Biochemist: A proline on one of the target's loops sits against the aromatic face of our nanobody. The target is a reactive intermediate/imine deaminase from Paenibacillaceae.

Its sequence is: MRKQIIVTDKAPKPSGAYAQAVKLGNMVYVSGTCPFDLETGSVLAPGDVAKQTAIVLDYMKEILEEAGSSLEHVVKVTAFLDDLDGFKAYNEVYSGYFEHEPPARSTVEIVKFPPGMTVEIECIAYMDEEETGH

The starting nanobody is: QVQLVESGGGLVQAGGSLRLSCAASGFLIKDYVMAWYRQAPGKEREWVAAIEPSGDRPKYADSVKGRFTISRDNAKNTVYLQMNSLKPEDTAVYYCYVNIDKPYWGQGTQVTVSA

Predicted structure:
């Protein structure tokens, strides 16, 4: 069994020695995903945790779909916030992406993000049985 | 149509103060995070400050923290940036910003800080 590196142009490119996601067996491991502009790499919607949560979760959806998974298949989320006082705004957006059968979740406050960045999210997901004929 | 009009820029000596205003039209700022950016000659535009709809939890770039204060007056549909203890390094065009369905920018106001 060998890991597969997942790459898509629909999410921020890695800036170092990591992949957007790694697939092994029926599991997908998605790196911390940040609210970066896909062309410039600049932080989008600075200071806006609600908007940045939506941007990040939309990028995670794209990465998961490229891997053959989906948001419905997420089993664990870890979210990093610049400030837990923003938890309510983050959580209201987050809840719209995981309305039924929500994944396990940890949310923590970190010491420092790039200027204007308020949220980064990683996840672990599974895939249904392998599709045949492709 | 969404418009942002900055004013209050000018020339000031180091250690001085200026207050910038951003008059918004075409939307109500009460529903959005409002922000200021700046761009110095030959540099990329950089984020300066942001303020939530409620006025809670204003956020600042490290370079301006403790010297600049962002505020809002939702009744006047206006955002402010109070700039104290100005340095020559603060010389830039200052832009008001909002992200609604996409980023919107004002035309900018020049701030020049002389040594």
């Amino acid at each position: 069994m060998r890991k597969q590196i997942i790459v898509t142009d629909k999410a921020p490119k890695p800036s170092g020695a990591y992949a957007q996601a790694v697939k092994l067996g029926n599991m997908v491991y998605v790196s911390g995903t940040c609210p970066f502009d896909l062309e410039t790499g600049s932080v989008l919607a600075p200071g806006d945790v609600a908007k940045q949560t939506a941007i990040v979760l939309d990028y995670m959806k794209e990465i998961l779909e490229e891997a053959g998974s989906s948001l419905e298949h997420v089993v664990k989320v870890t979210a990093f916030l610049d400030d837990l006082d923003g938890f309510k705004a983050y959580n209201e957006v987050y809840s719209g992406y995981f309305e039924h059968e929500p994944p396990a979740r940890s949310t923590v406050e970190i010491v420092k993000f790039p200027p204007g960045m308020t949220v980064e999210i990683e996840c672990i997901a599974y895939m249904d049985e392998e599709e045949t004929g492709h | 149509q969404v418009q942002l009009v900055e004013s209050g820029g000018g020339l000031v000596q180091a250690g001085g103060s200026l207050r910038l205003s951003c008059a918004a039209s075409g939307f109500l700022i009460k529903d959005y995070v409002m922000a200021w950016y700046r761009q110095a000659p030959g540099k990329e535009r950089e984020w300066v400050a942001a303020i939530e709809p409620s006025g809670d939890r204003p956020k600042y770039a490290d370079s301006v923290k403790g010297r600049f204060t962002i505020s809002r007056d939702n009744a006047k549909n206006t955002v402010y940036l109070q700039m104290n203890s100005l340095k020559p390094e603060d010389t830039a065009v200052y832009y008001c910003y909002v992200n609604i369905d996409k980023p919107y920018w004002g035309q900018g106001t020049q701030v020049t800080v002389s040594a």

How do they meet?

Structural biologist: All the structures and binding effects here come from computation, not measurement. With each chain numbered sequentially, not by an antibody scheme, that proline is Pro46, and the nanobody's Tyr37, Trp47 and Tyr97 lie against it. The nanobody's Lys59 forms salt bridges with target Asp82 and Asp83, and its Asp62 pairs with target Lys112. This design is our initial baseline.

Biochemist: How does K59R, in CDR2, look for binding?

Structural biologist: Poor; predicted binding deteriorates. Arginine keeps the contacts with target Asp82 and Thr118 and adds a hydrogen bond to the Gly47 backbone, but loses the Asp83 salt bridge. Lysine's compact charged tip may fit the aspartates better.

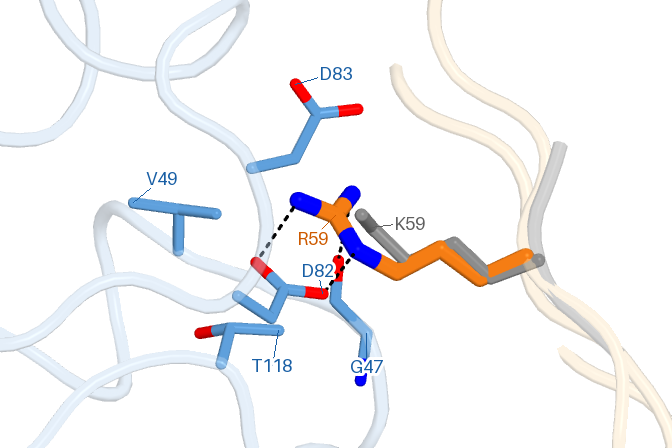
K59R, with the old side chain gray, the new one orange, and target residues including Gly47, Asp82, Asp83 and Thr118 blue. Dashes in these pictures mark polar contacts in a single prediction; the description keeps to bonds found in a majority of the models.

Biochemist: In what direction, if any, would I29F in CDR1 move binding?

Structural biologist: Upward, in the prediction. Neither isoleucine nor phenylalanine touches the target consistently, so the contacts don't explain the gain. This mutant becomes the baseline.

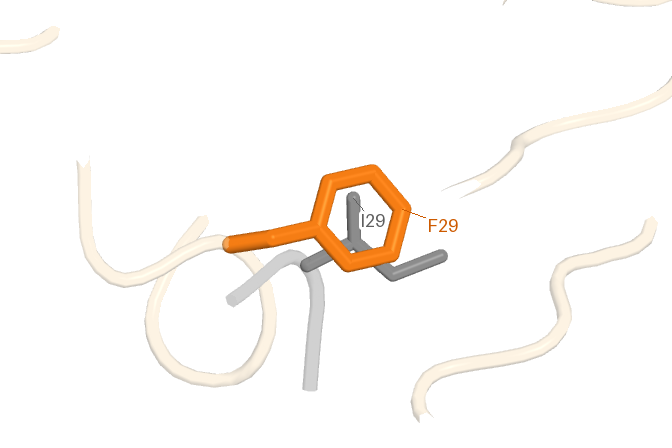
I29F, with no target residue near enough to draw.

Biochemist: Is binding lower or higher after E52G in CDR2, with Y97K and I100D in CDR3?

Structural biologist: Much lower, as modelled, and the mutant cannot be placed reliably. In the baseline, Tyr97 rests on target Ala45 and Pro46 and hydrogen-bonds to the Ala45 backbone, while the backbone of Ile100 bonds to target Lys51. Glu52 has no lasting contact. Losing the aromatic ring may hurt, but the mutations' effects can't be separated.

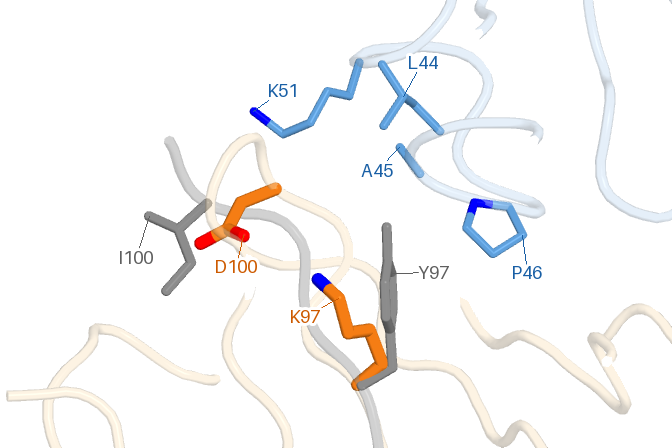
Y97K and I100D laid onto the baseline pose, beside target Leu44, Ala45, Pro46 and Lys51.

Biochemist: How do V33H, R57N and I100S, one in each CDR, look together?

Structural biologist: Very poor; computed binding falls steeply, with no dependable bound arrangement. The baseline has Val33 against target Asp48, Arg57 against target Asp85, and Ile100 bonded to target Lys51. Disturbing any of these could contribute.

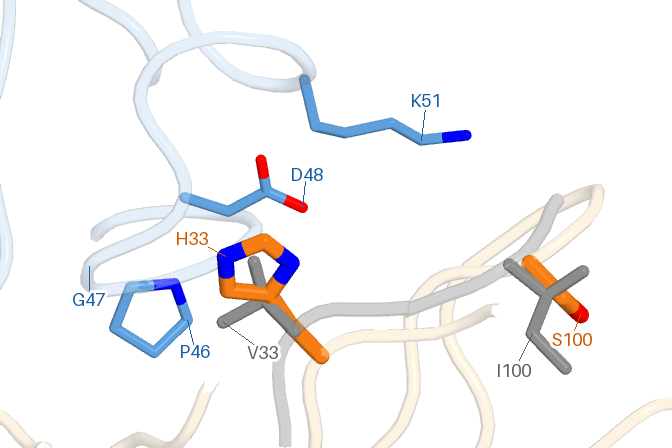
V33H and I100S, with target Pro46, Gly47, Asp48 and Lys51.

Biochemist: Which way, if any, would E52S alone move binding?

Structural biologist: Sharply downward, by prediction, leaving the nanobody's position uncertain. Its Glu52 has no stable partner on the target, so the contacts offer no explanation.

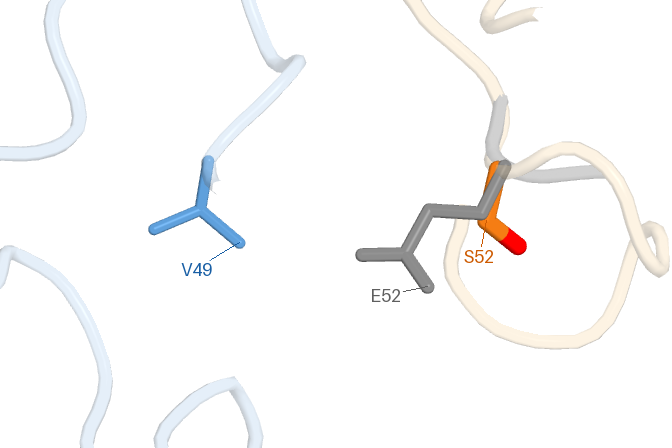
E52S superimposed on the baseline pose, near target Val49.

Biochemist: Is binding lower or higher with V33Y, K59L and the CDR3 mutation N99Q?

Structural biologist: Far lower in the model, and the nanobody shifts. Tyr33 adds a hydrogen bond to the target's Gly47 backbone, and Gln99 touches target Ala45 and Lys51 as asparagine does. Leu59, however, gives up target Asp82 and Thr118. Elsewhere, the nanobody gains contacts with target Val43 and Pro46, but loses its Asp85 contact and Lys112 salt bridge. The new contacts apparently cannot replace the charge pairs.

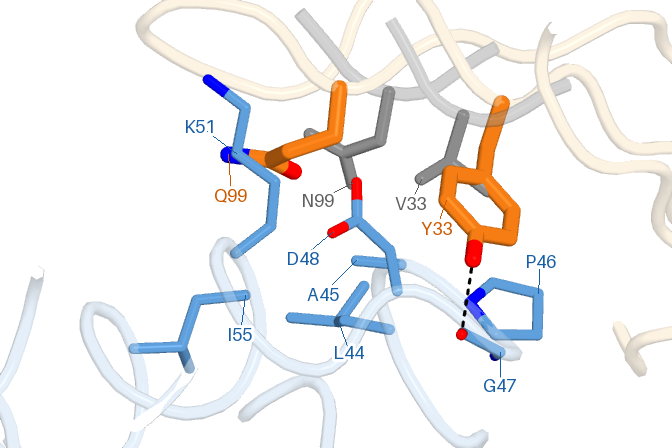
V33Y and N99Q, with the target's Leu44 to Asp48 stretch, Lys51 and Ile55.

Biochemist: How does V33L look on its own?

Structural biologist: Very poor; expected binding drops heavily, and no trustworthy complex emerges. Valine fits against target Asp48. Leucine is also hydrophobic, but longer and differently branched, which suggests that shape matters here.

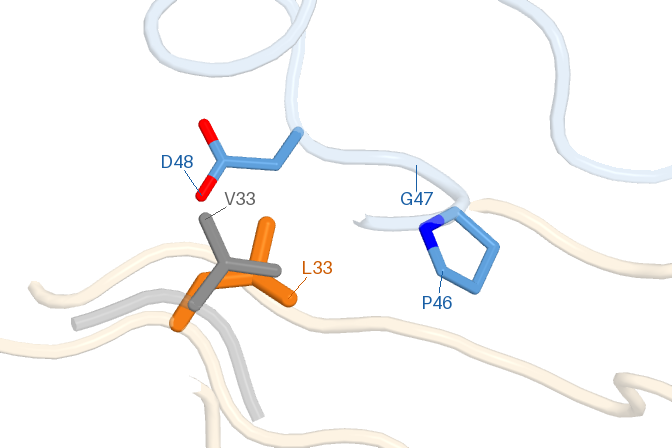
V33L beside target Pro46, Gly47 and Asp48.

Biochemist: In what direction, if any, would K59D take binding?

Structural biologist: Far downward, according to the prediction, with no settled placement. The baseline lysine pairs with target Asp82 and touches Thr118. Aspartate is shorter and negative, so that acidic patch probably repels it.

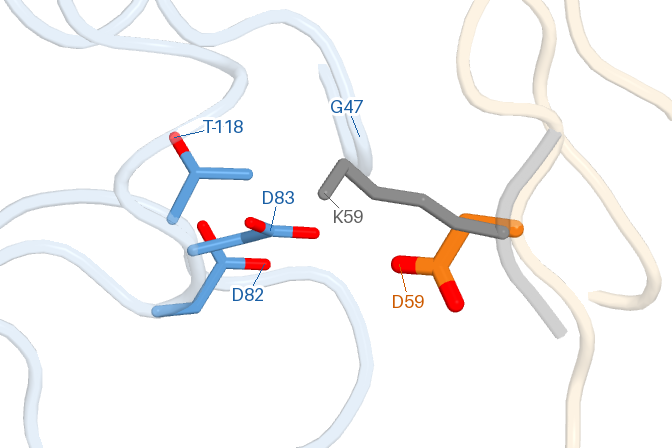
K59D with target Gly47, Asp82, Asp83 and Thr118.

Biochemist: Is binding lower or higher after A35Y in CDR1?

Structural biologist: Much lower, as computed. The nanobody's Ala35 only grazes target Pro46, but that needn't mean there is room for a ring. Crowding is plausible, though the mutant's geometry is too uncertain to show it.

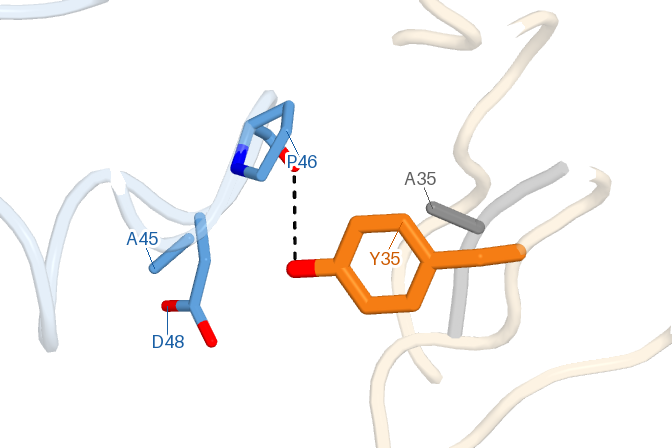
A35Y beside target Ala45, Pro46 and Asp48.

Biochemist: How does the combination of R57G, I100H and P103H look?

Structural biologist: Very poor; predicted binding deteriorates greatly, and the bound orientation is unclear. Glycine removes the side chain that lies along target Asp85. The CDR3 histidines replace Ile100, whose backbone bonds to target Lys51, and Pro103, which brushes target Leu44. Altered loop shapes may contribute, but no single mutation can be blamed.

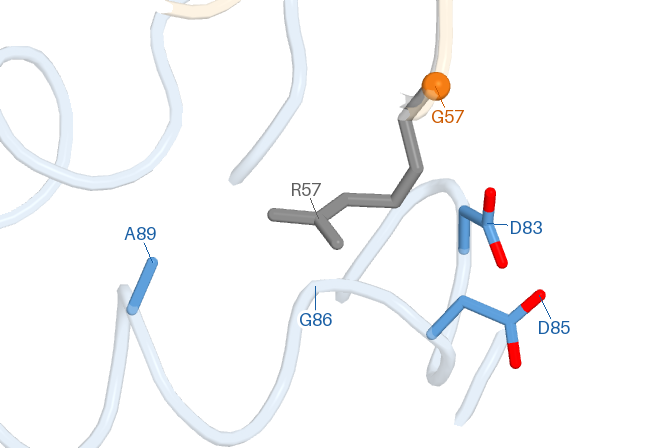
R57G overlaid on the baseline pose, with target Asp83, Asp85, Gly86 and Ala89.

Biochemist: Where, if anywhere, would V33N, R57K and N99D move binding?

Structural biologist: Steeply downward, in the model. Yet the new contacts look attractive: Asn33 hydrogen-bonds to the target's Gly47 backbone, while Lys57 and Asp99 add salt bridges to target Asp85 and Lys51, which the old residues only touch. The nanobody's Tyr97 does lose its packing against target Ala45. Perhaps the new polar pairs don't repay the cost of shedding water.

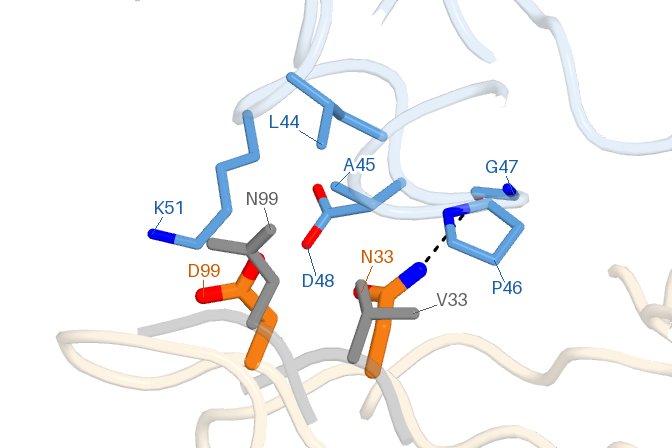
N99D and V33N, with target Leu44 through Asp48 and Lys51.

Biochemist: Is binding lower or higher after Y32N in CDR1, together with E52S and N99Y?

Structural biologist: Higher, by prediction, and this mutant becomes the baseline. Asn32 hydrogen-bonds to target Lys51, whereas Tyr32 has no regular partner. Where Asn99 touches target Ala45 and Lys51, Tyr99 spreads across Leu44, Ala45 and Ile55 and bonds to Lys51 through its backbone. The nanobody loses Ile100's bond to that lysine and Tyr97's packing against Ala45.

Covering the hydrophobic patch with a ring may explain the gain, but no mutant isolates it. Ser52 makes no persistent contact, and E52S alone is very damaging, so its effect seems to depend on the accompanying mutations.

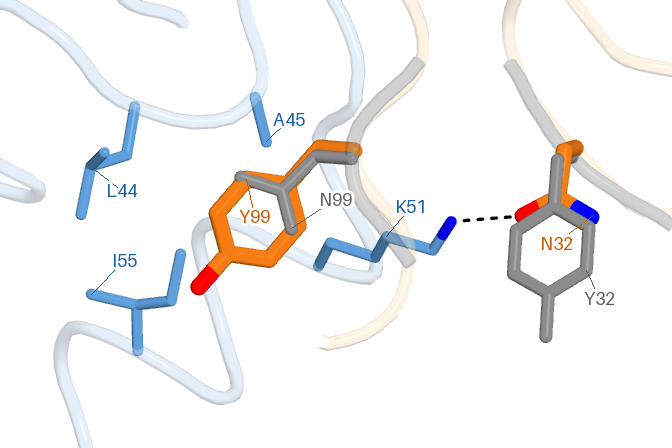
N99Y and Y32N, with target Leu44, Ala45, Lys51 and Ile55.

Biochemist: How does A35M look on this baseline?

Structural biologist: Very poor; modelled binding falls a long way, without a credible docking position. Methionine is flexible but, like tyrosine, much bigger than the alanine that skims target Pro46. Both results suggest a tight space.

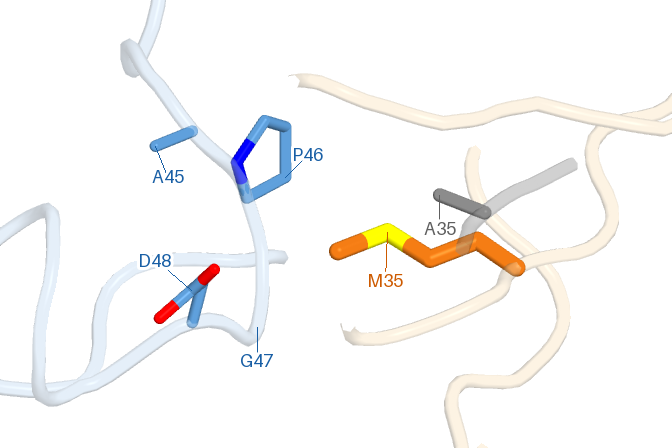
A35M beside target Ala45, Pro46, Gly47 and Asp48.

Biochemist: In what direction, if any, would Y97R, Y99H and P103R move binding?

Structural biologist: Strongly downward, as predicted, and the complex is poorly defined. CDR3 loses the tyrosines covering target Pro46, Leu44, Ala45 and Ile55, plus the proline near Leu44. Charged or more polar replacements probably suit that nonpolar surface badly, though their individual shares are unknown.

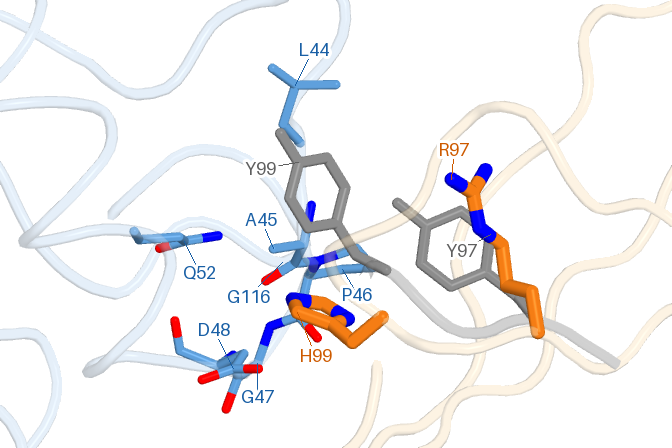
Y99H and Y97R placed on the baseline pose, with target Leu44 through Asp48, Gln52 and Gly116.

Biochemist: Is binding lower or higher after K59Y?

Structural biologist: Lower, in the computation. The baseline lysine bridges to target Asp82 and Asp83 and rests against Gly47 and Thr118, whereas tyrosine merely brushes Gly47. Losing those salt bridges is the likely cost.

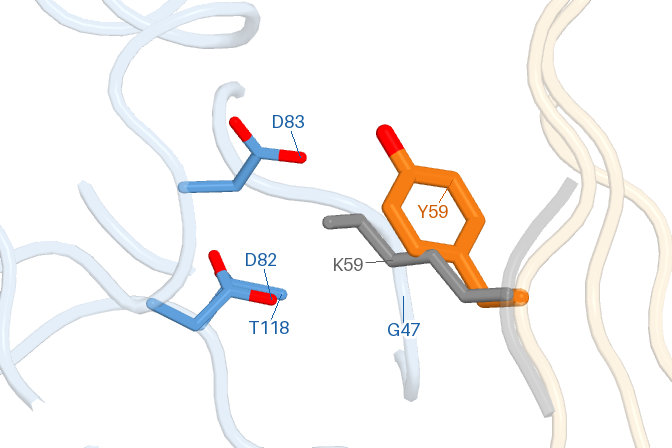
K59Y with target Gly47, Asp82, Asp83 and Thr118.

Biochemist: Which design comes out best overall?

Structural biologist: The one carrying I29F, Y32N, E52S and N99Y. It is predicted to bind far better than the starting nanobody, and its interface is modelled with confidence.

Its sequence is: QVQLVESGGGLVQAGGSLRLSCAASGFLFKDNVMAWYRQAPGKEREWVAAISPSGDRPKYADSVKGRFTISRDNAKNTVYLQMNSLKPEDTAVYYCYVYIDKPYWGQGTQVTVSA

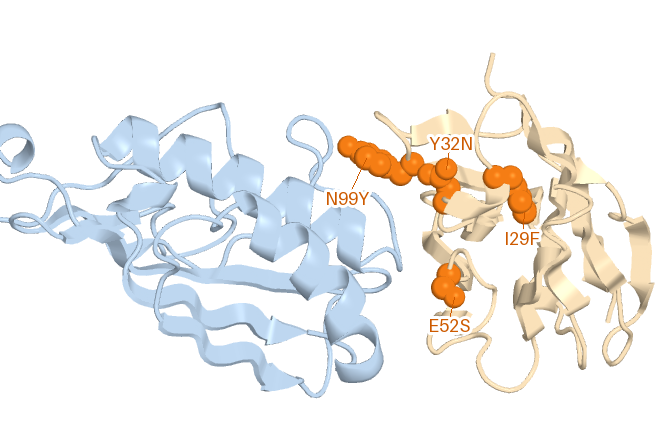
The whole final complex, with the target pale blue, the nanobody pale orange, and side chains that differ from the start as orange spheres.

Biochemist: So what does this target want from a binder?

Structural biologist: The predictions favor aromatic cover around the target's Pro46, supplied by Tyr97 and the framework's Tyr37 and Trp47, with the tryptophan also reaching target Pro115 and Gly116. Tyr99 extends that cover over target Leu44, Ala45 and Ile55, while its backbone and Asn32 hydrogen-bond to target Lys51.

For the target's Asp82 and Asp83, they favor lysine at binder position 59 over arginine, tyrosine or aspartate. The best design also keeps Asp62 paired with target Lys112 and Arg57 against target Asp85, though neither is tested alone. Phenylalanine is preferred at binder position 29, for reasons the contacts don't reveal.

The predictions argue against enlarging the binder's Val33 or Ala35, putting negative charge opposite the aspartates, or changing Glu52 to serine in isolation. They also caution against trading a close fit along the proline's loop for extra polar contacts.